Engineer: How does a nanobody grip a site where exposed hydrophobic side chains sit among carboxylates? That is the problem posed by this acyl carrier protein from Lactobacillaceae.

The target sequence is: MTNEEIFNKVQAILMDQFDLESNEVQLTTNFENDMEVDSLDLFEVLNKVEEEFDIELEVAEDIASVQDLVNKIQEQLSAK

The starting nanobody is: EVKLVESGGGLVQPGGSLRLSCAASGRLSDFSSVGWYRQTPGKQRDLVAGIAGESFIAYGDSVKGRFTISRDNTKNTVYLQMNSLKPEDTAVYYCAARPSLDSGLPREWYWGQGTQVTVSS

Predicted complex (target, then binder):
């Protein structure tokens, strides 16, 4: 999958989870600072992402932005 | 054939502590995500705490600093240590787990039957 295709799917998940518009979710969007997402919210998003892409994310400590999440997804898809 | 069974609930005074256990009948190591949820009558189940993968641990704001989630794969058990309990923590607590990719199990959430926690003077 391309980074654009990954981003589009992630954007849809975040828009649905947090009732956001597409212009409110960009690659540069920060989960804590721009979306006020707490750790429980992120936990739920990570589980939905793993279901959507059929992957297993190794989230160490710092997924801060949407770009960070997209990069982690790409890494796991490439390892398949 | 994995079953999750919660225990450790009960009646406790405000300020008290309880430790919930969630025993898995299969291998807990087959599960990449585990969590504790709670439900009051007439409400939806709310996530309280979760572990995703090996290192990501999350807590709800209302329980952060008071509750600690842990998992012990050698004992096939997930724990929730609950300290400084408040009447607002009164609920049925459910353990939940979702299999890892390489487990061979369907990638869906497995739920226990719940354990009642009541915090009242």
């Amino acid at each position: 999958m391309t980074n654009e295709e990954i981003f589009n799917k992630v954007q849809a998940i975040l828009m649905d989870q947090f009732d956001l518009e597409s212009n409110e979710v960009q690659l540069t969007t920060n989960f804590e600072n721009d979306m006020e997402v707490d750790s429980l919210d992120l936990f739920e998003v990570l589980n939905k992402v793993e279901e959507e892409f059929d992957i297993e994310l190794e989230v160490a400590e710092d997924i801060a932005s949407v770009q960070d999440l997209v990069n982690k997804i790409q890494e796991q898809l490439s390892a398949k | 054939e994995v079953k999750l069974v919660e225990s450790g609930g009960g009646l406790v005074q405000p300020g008290g502590s309880l430790r919930l256990s969630c025993a898995a009948s299969g291998r807990l190591s087959d599960f990449s995500s585990v969590g504790w949820y709670r439900q009051t009558p007439g409400k939806q189940r709310d996530l309280v705490a979760g572990i995703a993968g090996e290192s990501f641990i999350a807590y709800g704001d209302s329980v952060k600093g008071r509750f600690t989630i842990s998992r012990d794969n050698t004992k096939n058990t997930v724990y929730l240590q609950m300290n400084s309990l408040k009447p607002e923590d009164t609920a049925v607590y459910y353990c939940a787990a979702r299999p890892s990719l390489d487990s061979g199990l369907p990638r869906e959430w497995y739920w226990g039957q719940g354990t009642q926690v009541t915090v009242s003077s």

Analyst: It has to cover the hydrophobic patch without leaving acidic groups stripped of water and partners. All the structures and binding outcomes we discuss come from a structure prediction model, not from measurement. Numbering runs sequentially along each chain rather than by an antibody scheme.

Engineer: Take S33R/S100H. The binder's Ser33, in CDR1, hydrogen-bonds to target Asn47, and its Ser100, in CDR3, grazes target Glu56. What happens?

Analyst: Predicted binding is essentially unchanged, so the starting design remains the parent sequence, the one each variant is built on and compared with. Arg33 keeps the hydrogen bond, lies against target Phe43 and pairs with Glu50, while His100 bonds to Glu56. Losses may offset this: binder Phe56 leaves target Leu42 and Leu46, and binder Tyr59 loses its backbone bond to target Ser39.

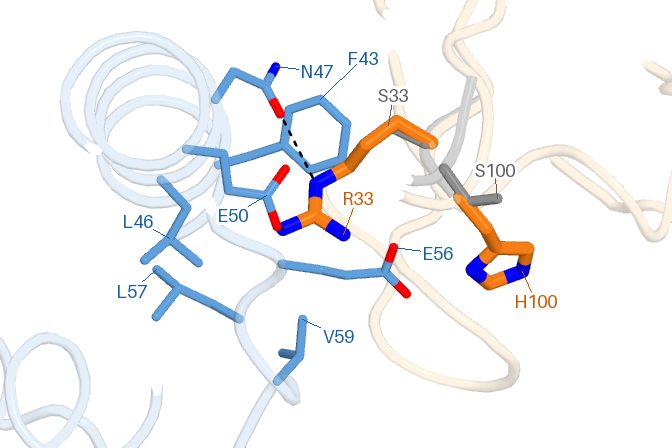
S33R/S100H near target Phe43, Asn47, Glu50 and Glu56, with old side chains gray, new ones orange and target residues blue. Each close-up shows one of several predicted models, with close polar atoms joined by dashes; the text follows the consensus of the predictions, so the two can differ.

Engineer: What about G50M/S55V in CDR2? Gly50 just brushes target Phe43, and Ser55 hydrogen-bonds to the backbone of target Val59.

Analyst: This variant is predicted to bind far worse. Its placement is too uncertain to read contacts from. Valine lacks serine's hydroxyl and methionine needs much more room than glycine, so either could be responsible.

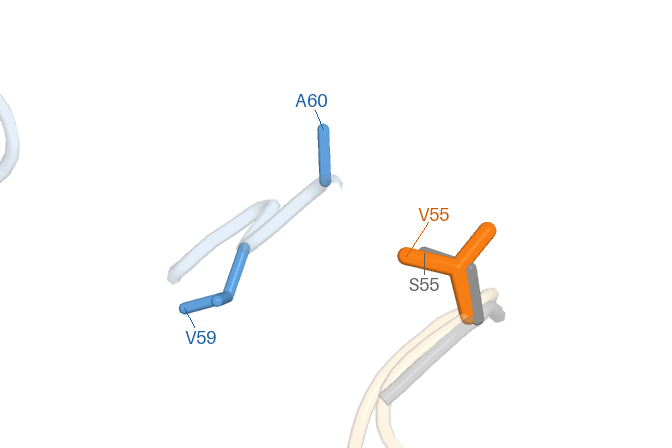
S55V near target Val59 and Ala60, with the variant laid onto the earlier design's pose.

Engineer: And S55A/R98S? It changes the same serine, plus Arg98 in CDR3, which bonds to target Asn47 and forms a salt bridge with Glu50.

Analyst: Predicted binding is reduced. Again, no reliable arrangement of the complex emerges. Both substitutions remove polar groups that engage the target, a plausible cause, though their shares cannot be separated.

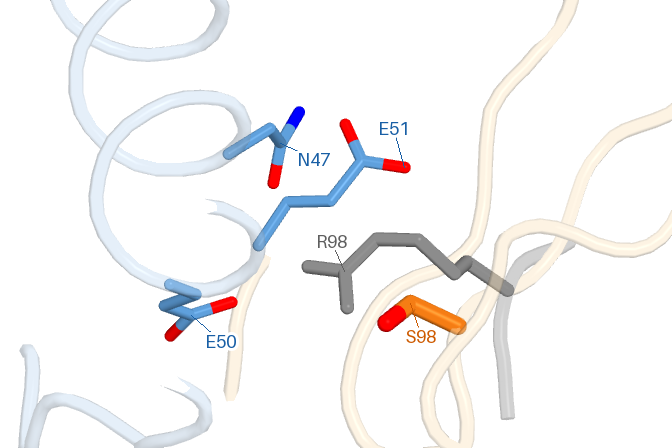
R98S beside target Asn47, Glu50 and Glu51.

Engineer: How does S33N/R107M fare? Ser33 has its bond to target Asn47, and Arg107 in CDR3 forms salt bridges with target Glu50 and Asp54.

Analyst: It comes out ahead in the prediction and becomes the parent sequence. Asn33 bonds to both Asn47 and Glu50, and Met107 rests against target Glu51. Binder Arg98 shifts its bond to the Asn47 backbone, and framework Leu47 gains contact with target Glu44. An amide linking two helix residues may be worth more than salt bridges that compete with water, but neither substitution is tested alone.

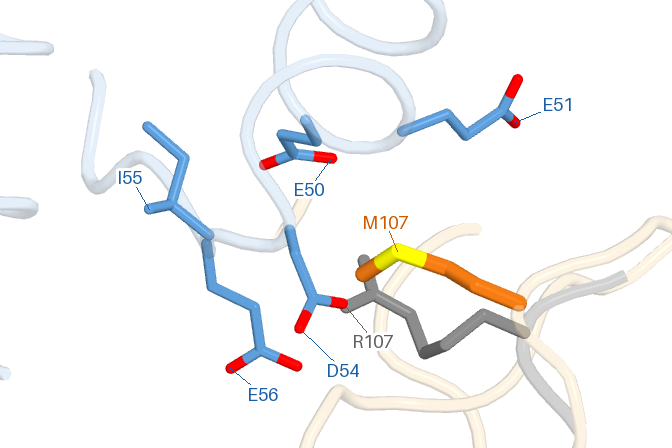
R107M beside target Glu50, Glu51 and Asp54.

Engineer: Consider S55G/M107R. Ser55 now bonds to target Glu58 as well as the Val59 backbone, and Met107 contacts Glu51.

Analyst: That is expected to be a weaker binder. Arg107 pairs with target Asp54 and Glu56 and bonds to the Ile55 backbone, but Gly55 makes no lasting contact. The added salt bridges apparently cannot make up for what is lost, perhaps the serine's bonds or some loop rigidity.

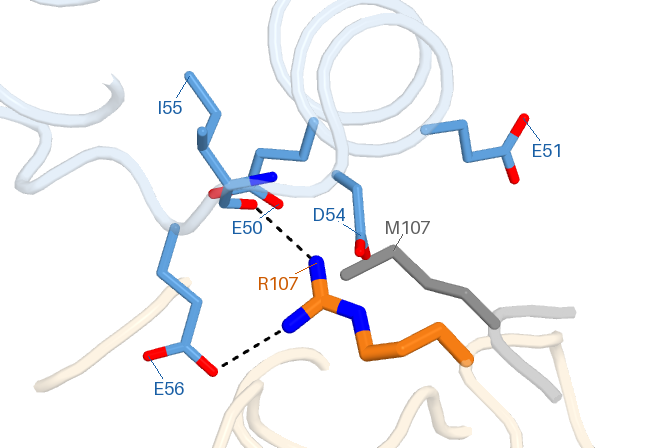
M107R near target Glu51, Asp54, Ile55 and Glu56.

Engineer: What does I51L/R98S do? Ile51 in CDR2 hardly reaches target Phe43. Arg98 bonds to the target's Asn47 backbone and lies along Glu50 and Glu51, pairing with both.

Analyst: Predicted binding is greatly reduced, with no dependable model of the complex. Both variants carrying Ser98 end this way, which suggests that the arginine anchors the binder to the acidic helix, although each has a second substitution.

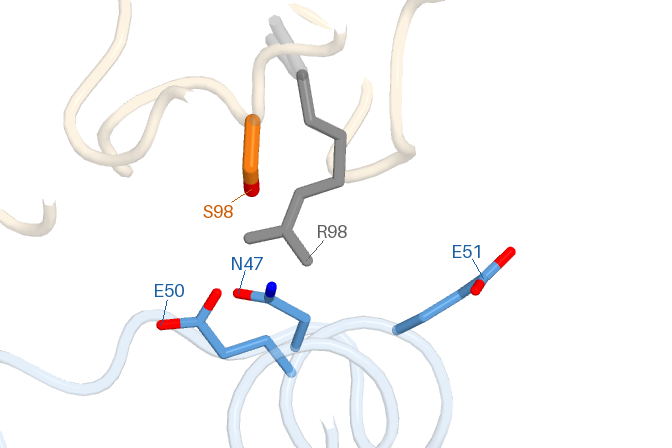
R98S with target Asn47, Glu50 and Glu51.

Engineer: And V34F/E54S? Val34 in CDR1 is marginally in touch with target Phe43, while Glu54 in CDR2 sits near target Glu58.

Analyst: The pair is predicted to improve binding and is carried forward. Ser54 bonds to Glu58 through both side chain and backbone. Phe34 remains peripheral, and binder Trp109 loses contact with Phe43. Replacing repulsion between carboxylates with hydrogen bonds is the likeliest explanation, though Phe34 could act within the nanobody's fold.

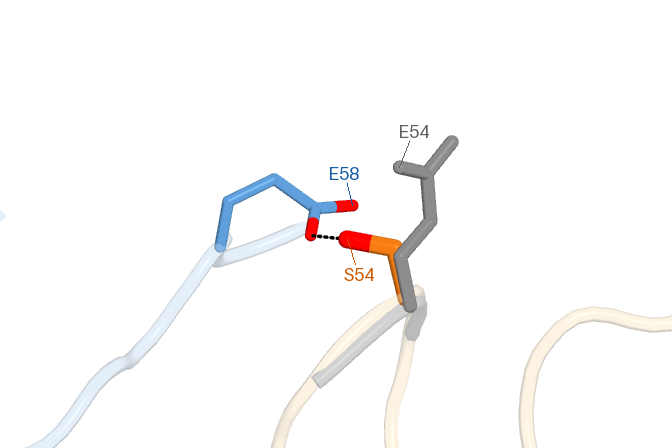
E54S next to target Glu58.

Engineer: What about A52L/D102A? Ala52 in CDR2 sits against target Phe43, and Asp102 in CDR3 has no persistent partner on the target.

Analyst: Predicted binding is improved, making this the parent sequence. Leu52 spans target Phe43, Leu46, Asn47 and Glu50. Binder Arg98 regains its earlier Asn47 bond, while Ser54 loses its bonds to Glu58. Leucine probably fills space that alanine leaves empty. Ala102 makes no steady contact, but removing a negative charge may also help against an acidic protein.

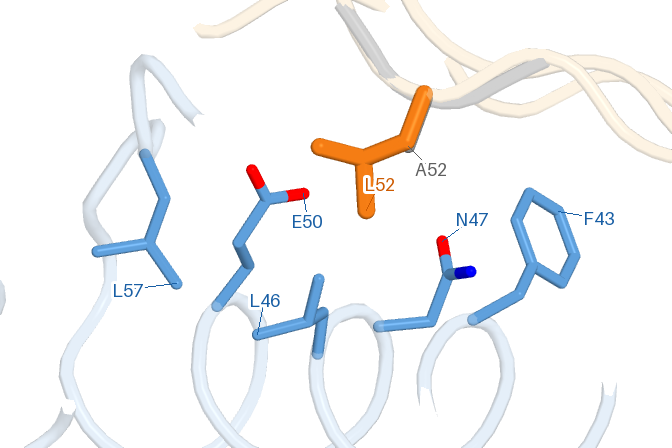
A52L against target Phe43, Leu46, Asn47 and Glu50.

Engineer: Take S32R/A58W. Ser32 in CDR1 skims target Glu56, and Ala58 in CDR2 contacts target Ser39 and Leu40.

Analyst: It comes out far behind in the prediction. Arg32 pairs with target Glu50, Glu56 and Glu58, and Trp58 meets Ser39, Leu42, Phe43 and Leu46. However, the binder's Ser55 loses its Val59 bond, Phe56 leaves Leu42, and Leu52 leaves Asn47. The bulky newcomers may be displacing well-seated neighbors.

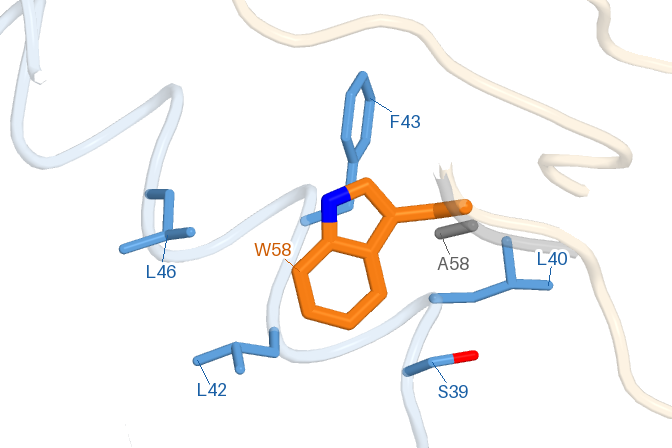
A58W among target Ser39, Leu40, Leu42, Phe43 and Leu46.

Engineer: How about N33D/F56M? Asn33 bonds to target Asn47 and Glu50, while Phe56 in CDR2 nestles among target Leu42, Phe43, Leu46 and Val59.

Analyst: This is expected to be a much weaker binder. Asp33 loses both bonds and puts a negative charge beside Glu50. Met56 keeps the helix contacts but misses Val59, and binder Leu52 withdraws from Asn47 and Glu50. Repulsion and the loss of a broad aromatic face could both contribute.

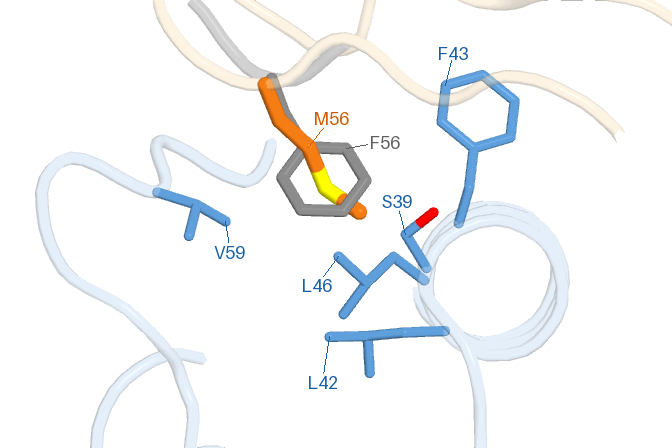
F56M among target Leu42, Phe43, Leu46 and Val59.

Engineer: And I51V/Y59N, both in CDR2? Ile51 only grazes target Phe43, and Tyr59 uses its backbone to bond to target Ser39.

Analyst: The variant is predicted to bind worse. Asn59 keeps that bond, Val51 stays marginal, and binder Ala58 gains contact with Phe43. The contacts do not explain the decline.

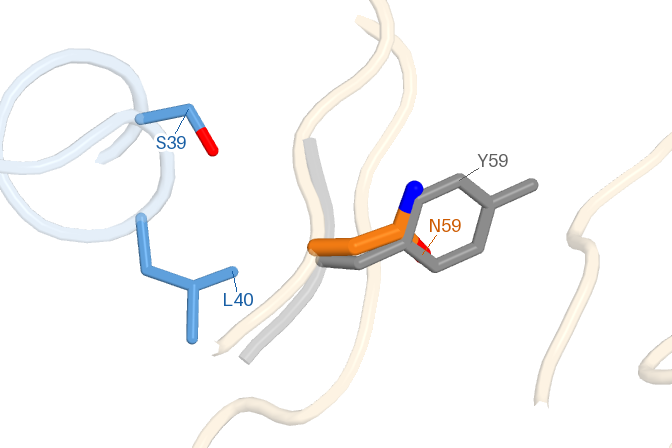
Y59N beside target Ser39 and Leu40.

Engineer: What happens with L52I/L101H? Leu52 covers its stretch of the target helix. Leu101 in CDR3 lies on the target loop at Asp54, Ile55 and Glu56, with a backbone bond to Glu56.

Analyst: Predicted binding is reduced. Ile52 reaches only Phe43 and Leu46. His101 bonds to Asp54 and keeps hold of Glu56, but loses Ile55. Isoleucine branches nearer the backbone and histidine is more polar, so each may cover its surface less well than leucine.

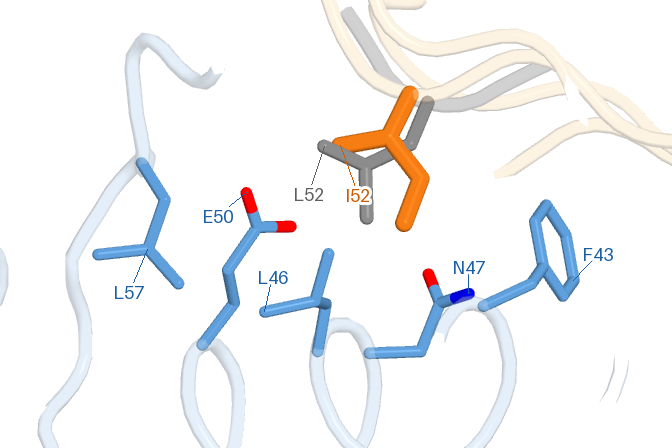
L52I near target Phe43, Leu46, Asn47 and Glu50.

Engineer: Consider Y59F/L101F, changing the tyrosine whose backbone meets target Ser39 and that same loop-facing leucine.

Analyst: It falls behind in the prediction. Both backbone bonds survive, but Phe101 misses target Ile55. Binder Arg98 loses its Asn47 bond and Glu51 salt bridge, although Ser54 regains a bond to target Glu58. Both rings tried at 101 lose Ile55, hinting that leucine's shape suits this loop. The missing tyrosine hydroxyl could matter too.

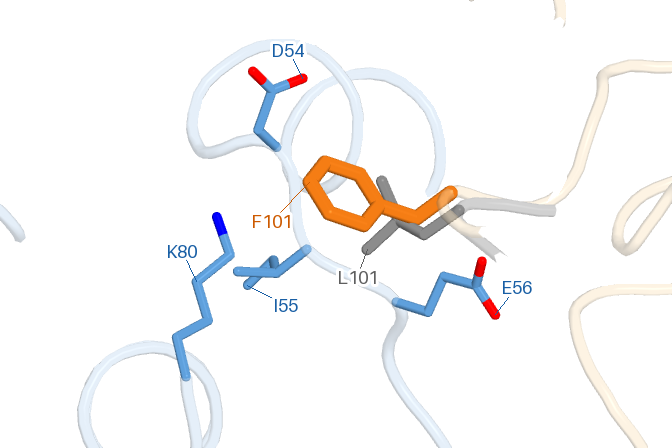
L101F by target Asp54, Ile55 and Glu56.

Engineer: What of I51W/L52W? Ile51 is at the fringe of target Phe43, whereas Leu52 contacts Phe43, Leu46, Asn47 and Glu50.

Analyst: These substitutions are predicted to impair binding severely. Trp52 keeps those partners and adds target Leu57, while Trp51 stays peripheral. Yet binder Ser55 and Phe56 both lose target Val59, and the binder's Tyr59 loses Ser39. Two adjacent indoles probably push the rest of CDR2 out of position.

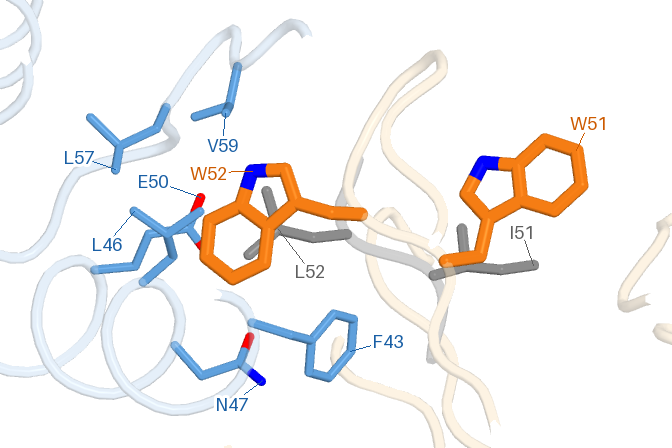
I51W/L52W near target Phe43, Leu46, Leu57 and Val59.

Engineer: And A58M/M107Y? Ala58 touches target Ser39 and Leu40, and in this parent sequence Met107 leans on target Glu50.

Analyst: A weaker binder is expected. Tyr107 adds target Glu51 and a bond to the Ile55 backbone, while Met58 trades Leu40 for Leu42 and Phe43. Binder Leu52, Ser55 and Phe56 lose the same contacts as with Trp58, which suggests that position 58 needs to stay small.

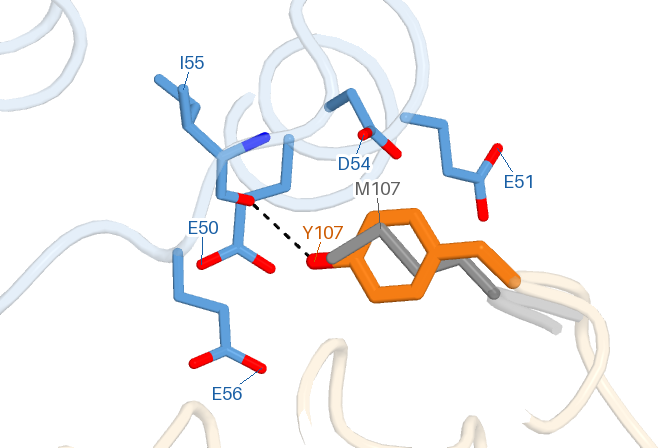
M107Y beside target Glu50, Glu51 and Ile55.

Engineer: How does S32Y/N33K do? Ser32 scarcely meets target Glu56, and Asn33 links target Asn47 and Glu50.

Analyst: Predicted binding is sharply reduced. Tyr32 bonds to Glu50 and contacts target Glu56 and Glu58. Lys33 touches target Phe43, bonds to Asn47 and pairs with Glu50. Meanwhile binder Leu52 loses Leu46, Asn47 and Glu50. The larger CDR1 residues may crowd it off the helix despite lysine's suitable charge.

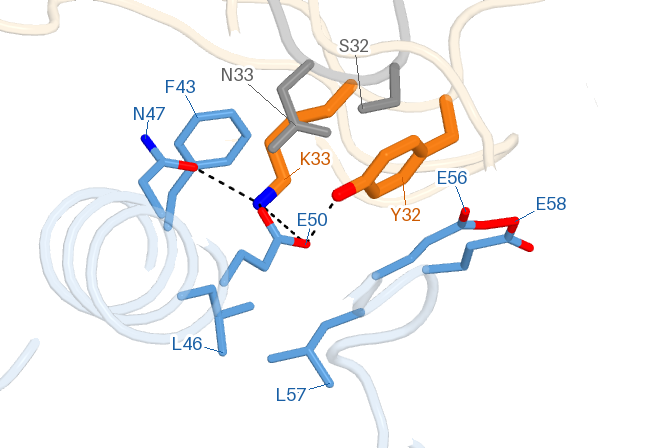
S32Y/N33K near target Phe43, Asn47, Glu50, Glu56 and Glu58.

Engineer: What about S32F/L101I? Ser32 has that faint contact, and Leu101 covers target Asp54, Ile55 and Glu56.

Analyst: It is predicted to bind worse. Phe32 spreads over target Glu50, Glu56, Leu57 and Glu58, but Ile101 gives up Asp54. Binder Leu52 trades Asn47 for Leu57, and Tyr59 loses its Ser39 bond. As in the other variants with bulk at 32, new contacts seem to cost existing ones, though isoleucine may share the blame.

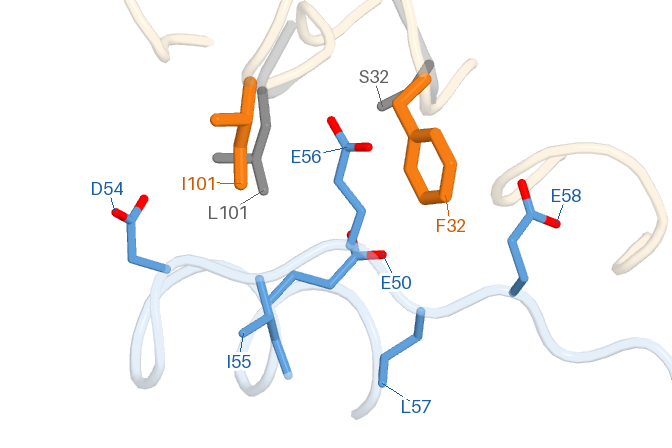
S32F/L101I with target Glu50, Asp54, Ile55, Glu56 and Glu58.

Engineer: And N33Q/F34V? Asn33 bonds to target Asn47 and Glu50, while Phe34 lightly brushes target Phe43.

Analyst: That variant comes out far behind in the prediction. Gln33 keeps both bonds and Val34 remains marginal, but binder Leu52 loses Asn47 and Glu50, and Tyr59 releases target Ser39. The longer amide may hold the helix farther away, or Phe34 may support the loops from within.

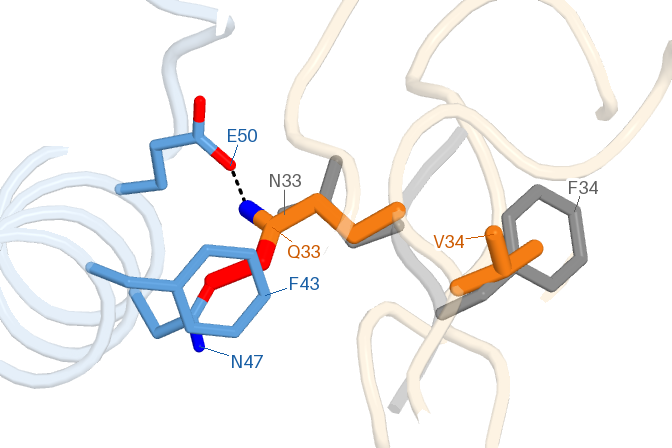
N33Q/F34V near target Phe43, Asn47 and Glu50.

Engineer: Which design is best overall?

Analyst: The one carrying S33N/V34F/A52L/E54S/D102A/R107M. It is predicted to bind far better than the starting nanobody, with moderate confidence in the modelled interface.

Its sequence is: EVKLVESGGGLVQPGGSLRLSCAASGRLSDFSNFGWYRQTPGKQRDLVAGILGSSFIAYGDSVKGRFTISRDNTKNTVYLQMNSLKPEDTAVYYCAARPSLASGLPMEWYWGQGTQVTVSS

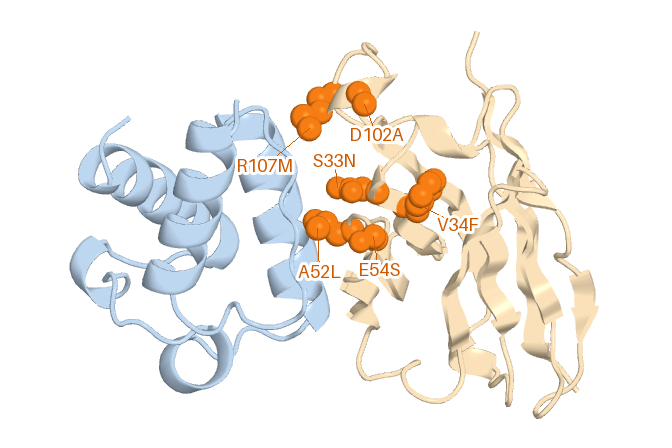
The whole final complex, with the target pale blue, the binder pale orange and side chains that differ from the start as orange spheres.

Engineer: So what does this target want from a binder?

Analyst: The predictions favor closely fitted hydrophobic side chains around target Phe43: leucine at binder position 52, phenylalanine at 56 and a small alanine at 58, alongside framework Leu47. In CDR3, they favor Leu101 across the target loop, with Met107 and Trp109 against the helix.

The favored polar contacts are precise. Binder Asn33 offers a short amide to target Asn47 and Glu50, and Arg98 a positive charge to Glu50 and Glu51. The binder's Ser55 hydroxyl holds the target's Val59 backbone, while its Tyr59 backbone holds target Ser39.

Because substitutions come in pairs, these individual preferences are inferences. The predictions argue against acidic residues near target carboxylates, against stripping the polar groups from 55 or 98, and against bulk at 32 or 58 or paired tryptophans at 51 and 52. They favor filling available space while keeping CDR2 seated, over adding contacts that dislodge it.